# Design review: a minibinder against bacterial phosphoribosylglycinamide formyltransferase

The starting design is an 88-residue helical minibinder that lays its third helix across a largely helical, positively charged face of bacterial phosphoribosylglycinamide formyltransferase. All structures and binding effects described here are inferred by computation, not observed in experiments.

Target sequence, possibly a single domain: MNIRNEIKAYIVREGFTMSELVEKLTEQYGWSPSVPNLSDKLRRESLRYKEAVELADALGYDLVWQKRR

Starting binder: MSERERVFEQVVEMIREDNPGASEGEIRRAARIGVDSFYSEGADSGDVMFDVTDLVADNPSLLSDPEAARRAFEASAAELARLREAAR

Predicted starting complex, target first:
Amino acid sequence: MNIRNEIKAYIVREGFTMSELVEKLTEQYGWSPSVPNLSDKLRRESLRYKEAVELADALGYDLVWQKRR
Amino acid sequence: MSERERVFEQVVEMIREDNPGASEGEIRRAARIGVDSFYSEGADSGDVMFDVTDLVADNPSLLSDPEAARRAFEASAAELARLREAAR
Repeated sequence: MNIRNEIKAYIVREGFTMSELVEKLTEQYGWSPSVPNLSDKLRRESLRYKEAVELADALGYDLVWQKRR
Repeated sequence: MSERERVFEQVVEMIREDNPGASEGEIRRAARIGVDSFYSEGADSGDVMFDVTDLVADNPSLLSDPEAARRAFEASAAELARLREAAR
């Protein structure tokens, strides 16, 4: 599984431009207002866990831990 | 500097970091083809930066083969445009 492509696929599926997503993340969580900075974080997989939770929330998802059977 | 030029230079830097043995000319050539291909399909700057650098990272031979680069970037840009339209 390619994690960066998975995250990118969710952004596209939910209909956000990168600019719209950045604006929401800046307003709600104080992320950099730089669209290139967001793209770099996704491409380099440099998101901290807190940032992953915030990103999922901005897209309308819960980031959850599922225990395997 | 325009956002488009800023994104181009950022893409060049990211490809350079990922490909330390590649010549500056090869890097800039591939970046130009990729950036222009994605913008021609109306891609957002964030998509341009992500998809161009990701494709080169997965296919380093695009740096040395501009015809292959053109085909690959144009195909990827068209596919992203289709996915974006489908999500509207």

On binder helix 3, F50 sits among target R4, K8, L42 and R43. Around it, binder D47 and D51 form salt bridges with target K8, and binder D54 and D58 with target R4. Helix 1 brings acidic side chains to target R43 and R44, the binder's loop residue D44 meets target M18 and S19, and helix 5 rests against target V12 and R13. Each mutant is made from, and compared with, the incumbent, meaning the best design so far.

Mutant 1. M14Y puts an aromatic ring on helix 1, where methionine lies against target D40 and R43. What it produces is essentially unaltered predicted binding, and the incumbent stays. Tyrosine keeps both contacts and hydrogen-bonds to the backbone of target P36, but binder G46 loses its bond to target S39, which may offset the gain.

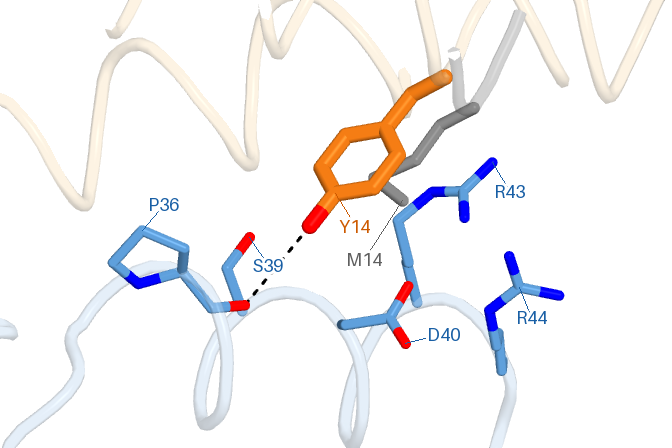
M14Y near target P36, D40 and R43, with the old side chain gray, the new one orange and target residues blue. Only one of the repeated predictions is pictured each time, with dashes for its possible hydrogen bonds; the discussion ignores those that don't recur across predictions.

Mutant 2. F50W enlarges the ring seated among target R4, K8, L42 and R43. Given this mutation, the binder is expected to bind about as well, so phenylalanine stays. Tryptophan reaches target M18, L38 and S39 but leaves R43, apparently an even trade in this design.

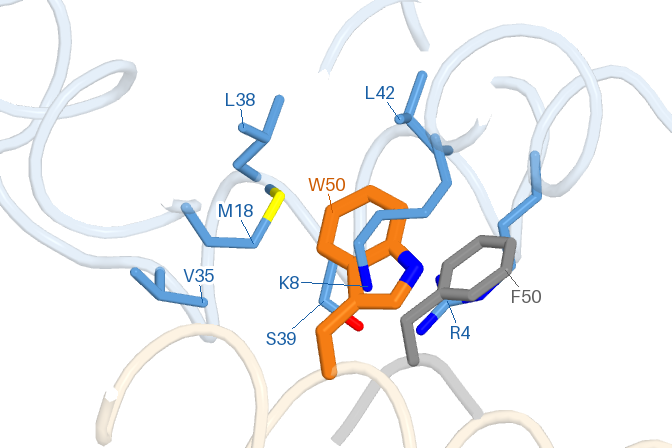
F50W among target R4, K8, M18, L38, S39 and L42.

Mutant 3. M14V puts a short, branched side chain in place of the methionine touching target D40 and R43. In silico, affinity is on par with the incumbent, which is retained. Valine touches only target R43, suggesting that the D40 contact contributes little.

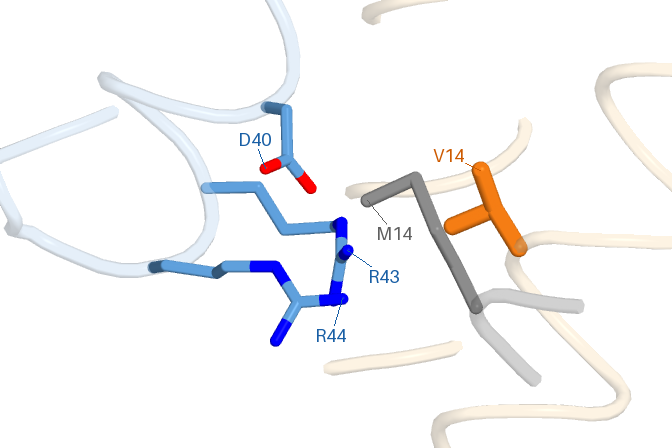
M14V beside target D40, R43 and R44.

Mutant 4. F73L changes a helix 5 residue that has no consistent contact with the target. The predicted result is much the same binding, and the mutation is not kept. Leucine also stays off the interface, which probably accounts for this.

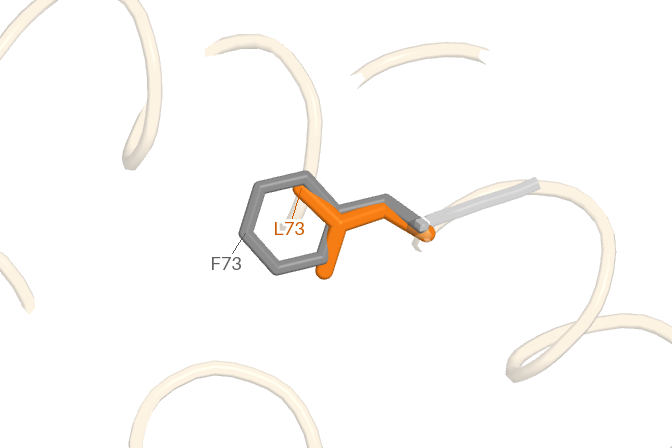
F73L, with no target residue near enough to draw.

Mutant 5. D47Q neutralizes a helix 3 aspartate paired with target K8. With it, the binder is expected to bind far worse, and D47 stays. The mutant cannot be placed reliably on the target, so its contacts are unknown. Losing negative charge beside a basic surface is a plausible cause.

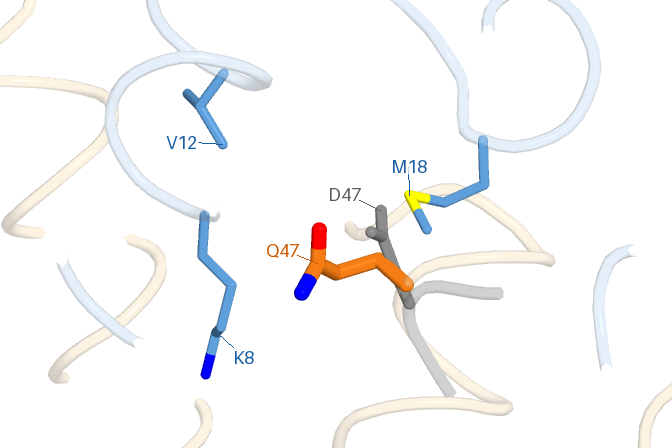
D47Q with target K8, V12 and M18.

Mutant 6. D47L makes the same partner of target K8 hydrophobic. Computed affinity falls far below the incumbent's, and the mutation is dropped. Again no dependable binding arrangement emerges. Since neither an amide nor a hydrocarbon substitutes, the position seems to need aspartate's charge, its compact polar shape, or both.

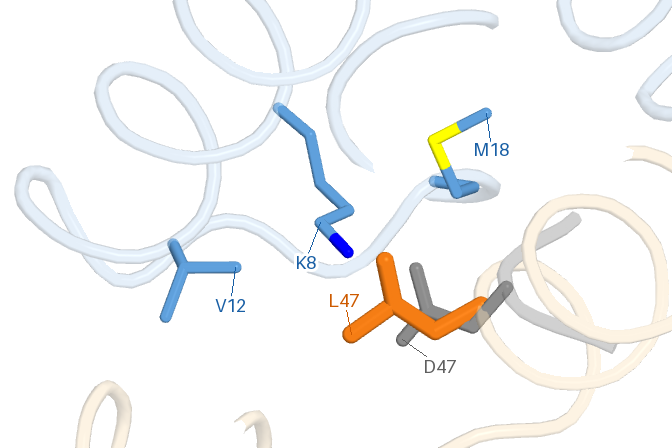
D47L with target K8, V12 and M18.

Mutant 7. D44K reverses the charge of the loop residue that hydrogen-bonds to target S19 and the M18 backbone. It produces much weaker predicted binding and is discarded. The modelled complex is too uncertain to read, but lysine cannot accept hydrogen bonds as aspartate does, and the basic target may repel it.

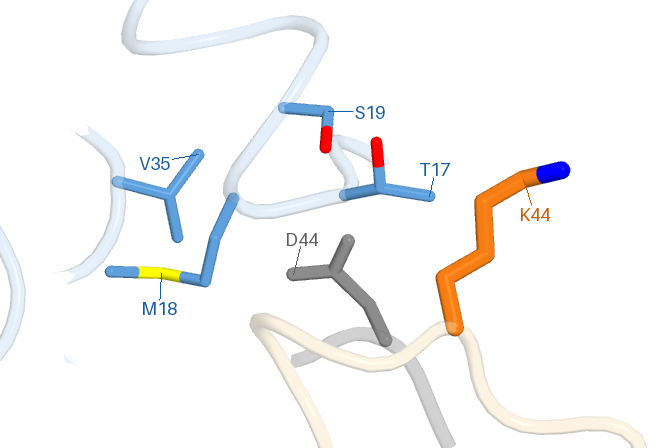
D44K near target T17, M18, S19 and V35.

Mutant 8. A57D adds an acid to helix 3, where alanine only grazes target R43. Given A57D, the binder is predicted to bind better, and this mutant becomes the incumbent. Aspartate forms a salt bridge with that arginine, the likely source of the gain, although smaller contacts also shift elsewhere.

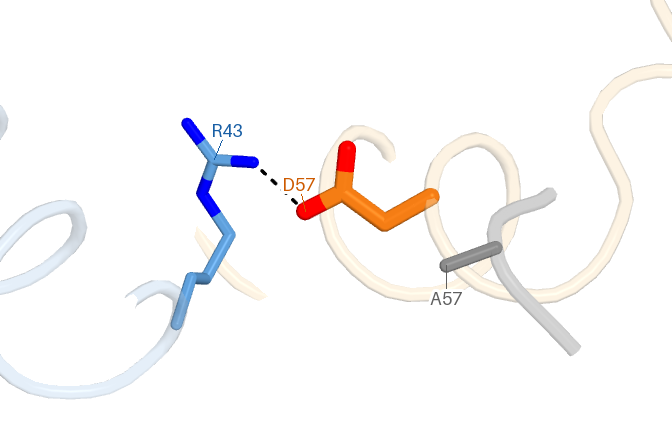
A57D beside target R43.

Mutant 9. F50W is now made alongside D57, replacing a ring that touches target K8, S39, L42 and R43. In silico, affinity declines relative to the incumbent, so F50 remains. Tryptophan again reaches target M18 and L38 and leaves R43, while binder D57 switches from target R43 to R4. The larger ring may therefore cost the newly acquired salt bridge.

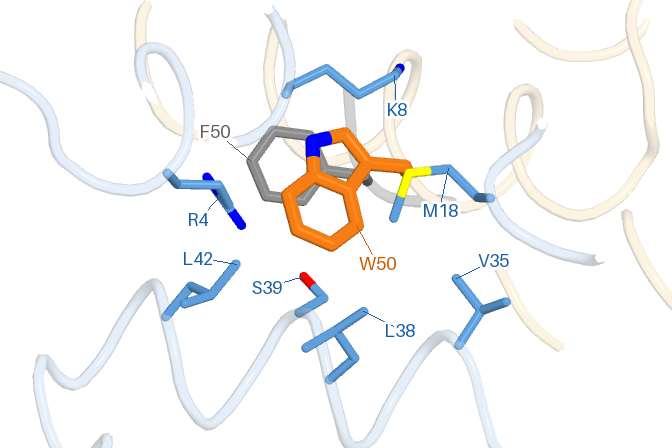
F50W in the A57D design, among target R4, K8, M18, L38 and L42.

Mutant 10. L80F enlarges a helix 5 residue that just brushes target K8 and V12. What it produces in the model is weaker binding, and leucine is kept. Phenylalanine engages those residues no more closely, and the contacts do not explain the decline.

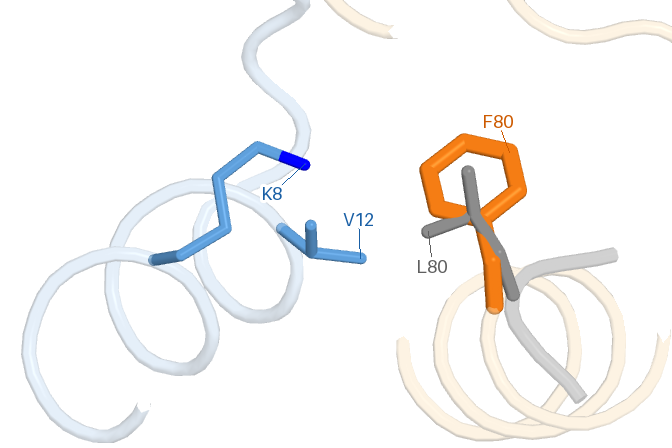
L80F near target K8 and V12.

Mutant 11. D51E lengthens one of the acids paired with target K8. The binder is expected to bind about the same, leaving the incumbent in place. Glutamate keeps the salt bridge, while binder D47 loses its own to that lysine. This suggests that the sensitivity of position 47 involves more than one ion pair.

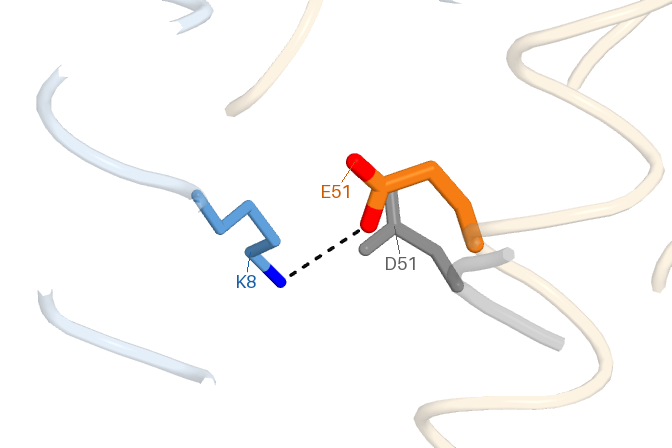
D51E beside target K8.

Mutant 12. D54T removes an acid that lies against target R4 and forms a salt bridge with it. Computed affinity improves, and the new incumbent carries A57D and D54T. Threonine nestles against both target R4 and R43, and binder M14 gains contact with R43 too. With binder D57 and D58 nearby, close fit may be worth more here than another charge.

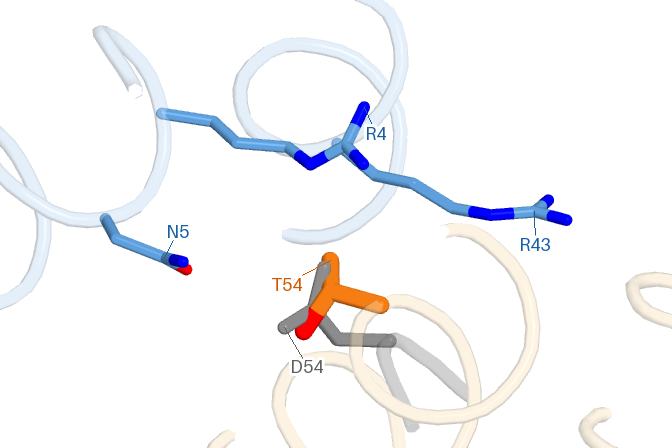
D54T with target R4, N5 and R43.

Mutant 13. M49F puts a ring on helix 3 where methionine touches target P36. It produces tighter predicted binding and joins A57D and D54T in the incumbent. Phenylalanine covers both target V35 and P36. A broad, less flexible side chain probably suits this small hydrophobic patch, and aromatic rings often stack well on proline.

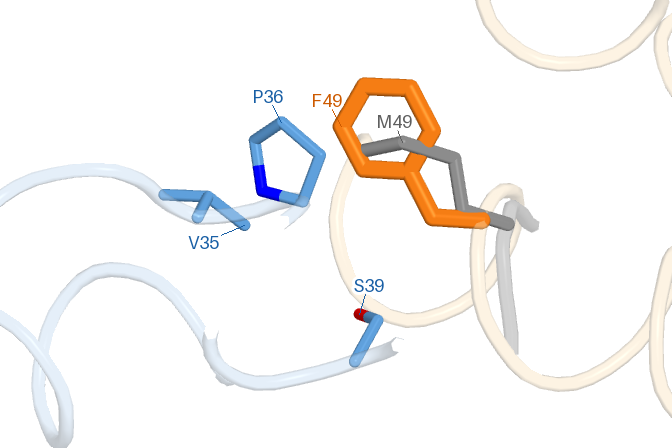
M49F beside target V35, P36 and S39.

Mutant 14. D44W puts a bulky aromatic in place of the aspartate bonded to the target backbone at M18 and S19. Given this mutation, the binder is expected to bind worse, so D44 stays. Tryptophan touches only target T17, and binder F49 leaves target V35 and P36. As with lysine, losing a compact hydrogen-bond acceptor may unsettle this end of the interface.

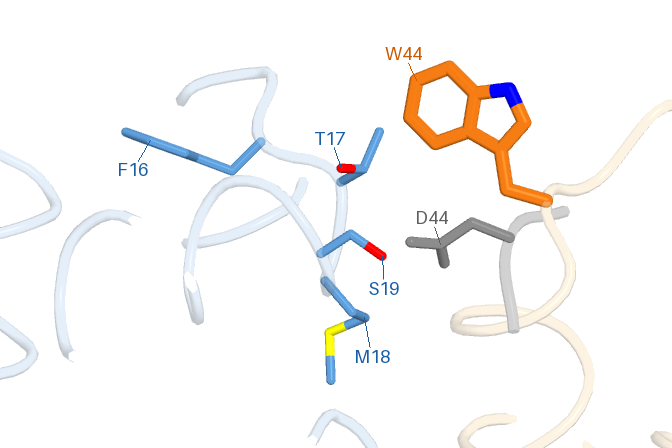
D44W near target F16, T17, M18 and S19.

Mutant 15. T53Y enlarges a helix 3 residue that rests against target R43 and hydrogen-bonds to it. In silico, affinity declines, and threonine is retained. Tyrosine preserves both interactions, but binder E17 and D18 lose their salt bridges to target R44. Its bulk may displace helix 1 from the target.

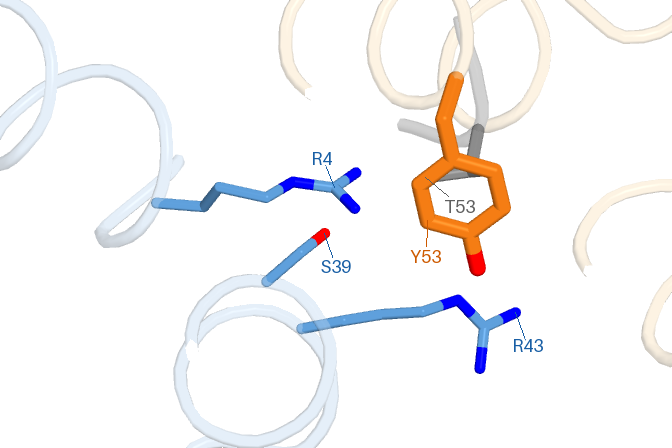
T53Y with target R4, S39 and R43.

Mutant 16. F50W is made alongside F49, T54 and D57, where phenylalanine contacts target R4, K8, S39, L42 and R43. The result is far weaker predicted binding, and F50 stays. Tryptophan once more trades target R43 for M18 and L38, and binder D18, D44 and G46 each lose a polar contact. The same mutation has gone from neutral to costly to very costly, perhaps because the refined interface is less able to adjust around a larger ring.

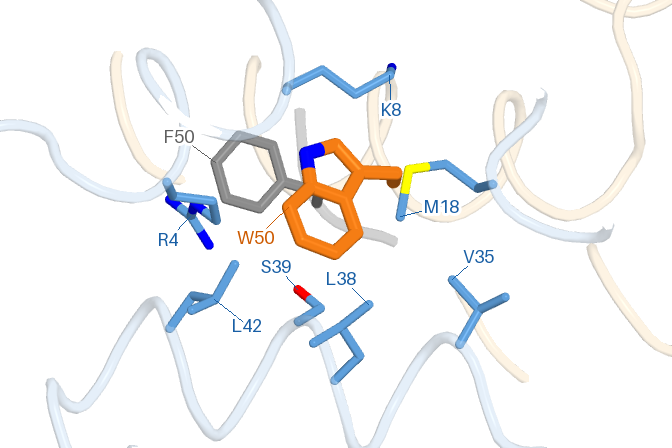
F50W in the M49F, D54T, A57D design, among target R4, K8, M18, L38 and L42.

Mutant 17. F49Y adds a hydroxyl to the ring covering target V35 and P36. With it, the binder is expected to bind much as before, and F49 is kept. Tyrosine makes the same contacts, suggesting that the ring does the work.

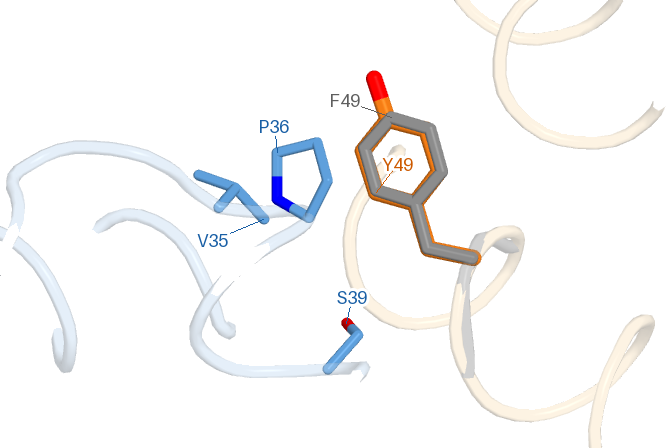
F49Y beside target V35, P36 and S39.

The best design overall carries M49F, D54T and A57D. It is predicted to bind far better than the starting design, with a confidently modelled interface.

Its sequence: MSERERVFEQVVEMIREDNPGASEGEIRRAARIGVDSFYSEGADSGDVFFDVTTLVDDNPSLLSDPEAARRAFEASAAELARLREAAR

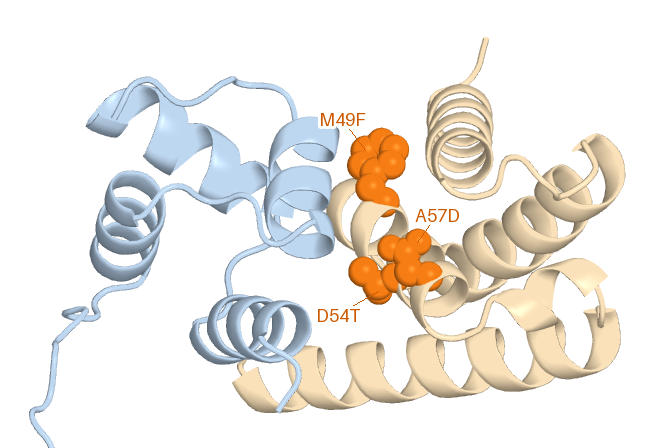
The whole final complex, with the target pale blue, the binder pale orange and the side chains that differ from the start as orange spheres.

For this target, the predictions favor an acidic helix with two aromatic anchors. Binder position 50 prefers phenylalanine, seated among target L42 and the long side chains of R4, K8 and R43. Position 49 takes phenylalanine or tyrosine over target V35 and P36. Aspartate is favored at 44 for the target backbone at M18 and S19, at 47 beside target K8, and at 57 between target R4 and R43, while 51 accepts either acid. Threonine suits 53 and 54, both against target R43, so not every position facing a positive charge needs an acid. Binder E17, D18 and D58 supply further modelled salt bridges, though their importance is untested.

The predictions argue against replacing binder D44 or D47, and against the added bulk of F50W, T53Y and L80F. The mutations tried at positions 14 and 73 make little difference to computed binding.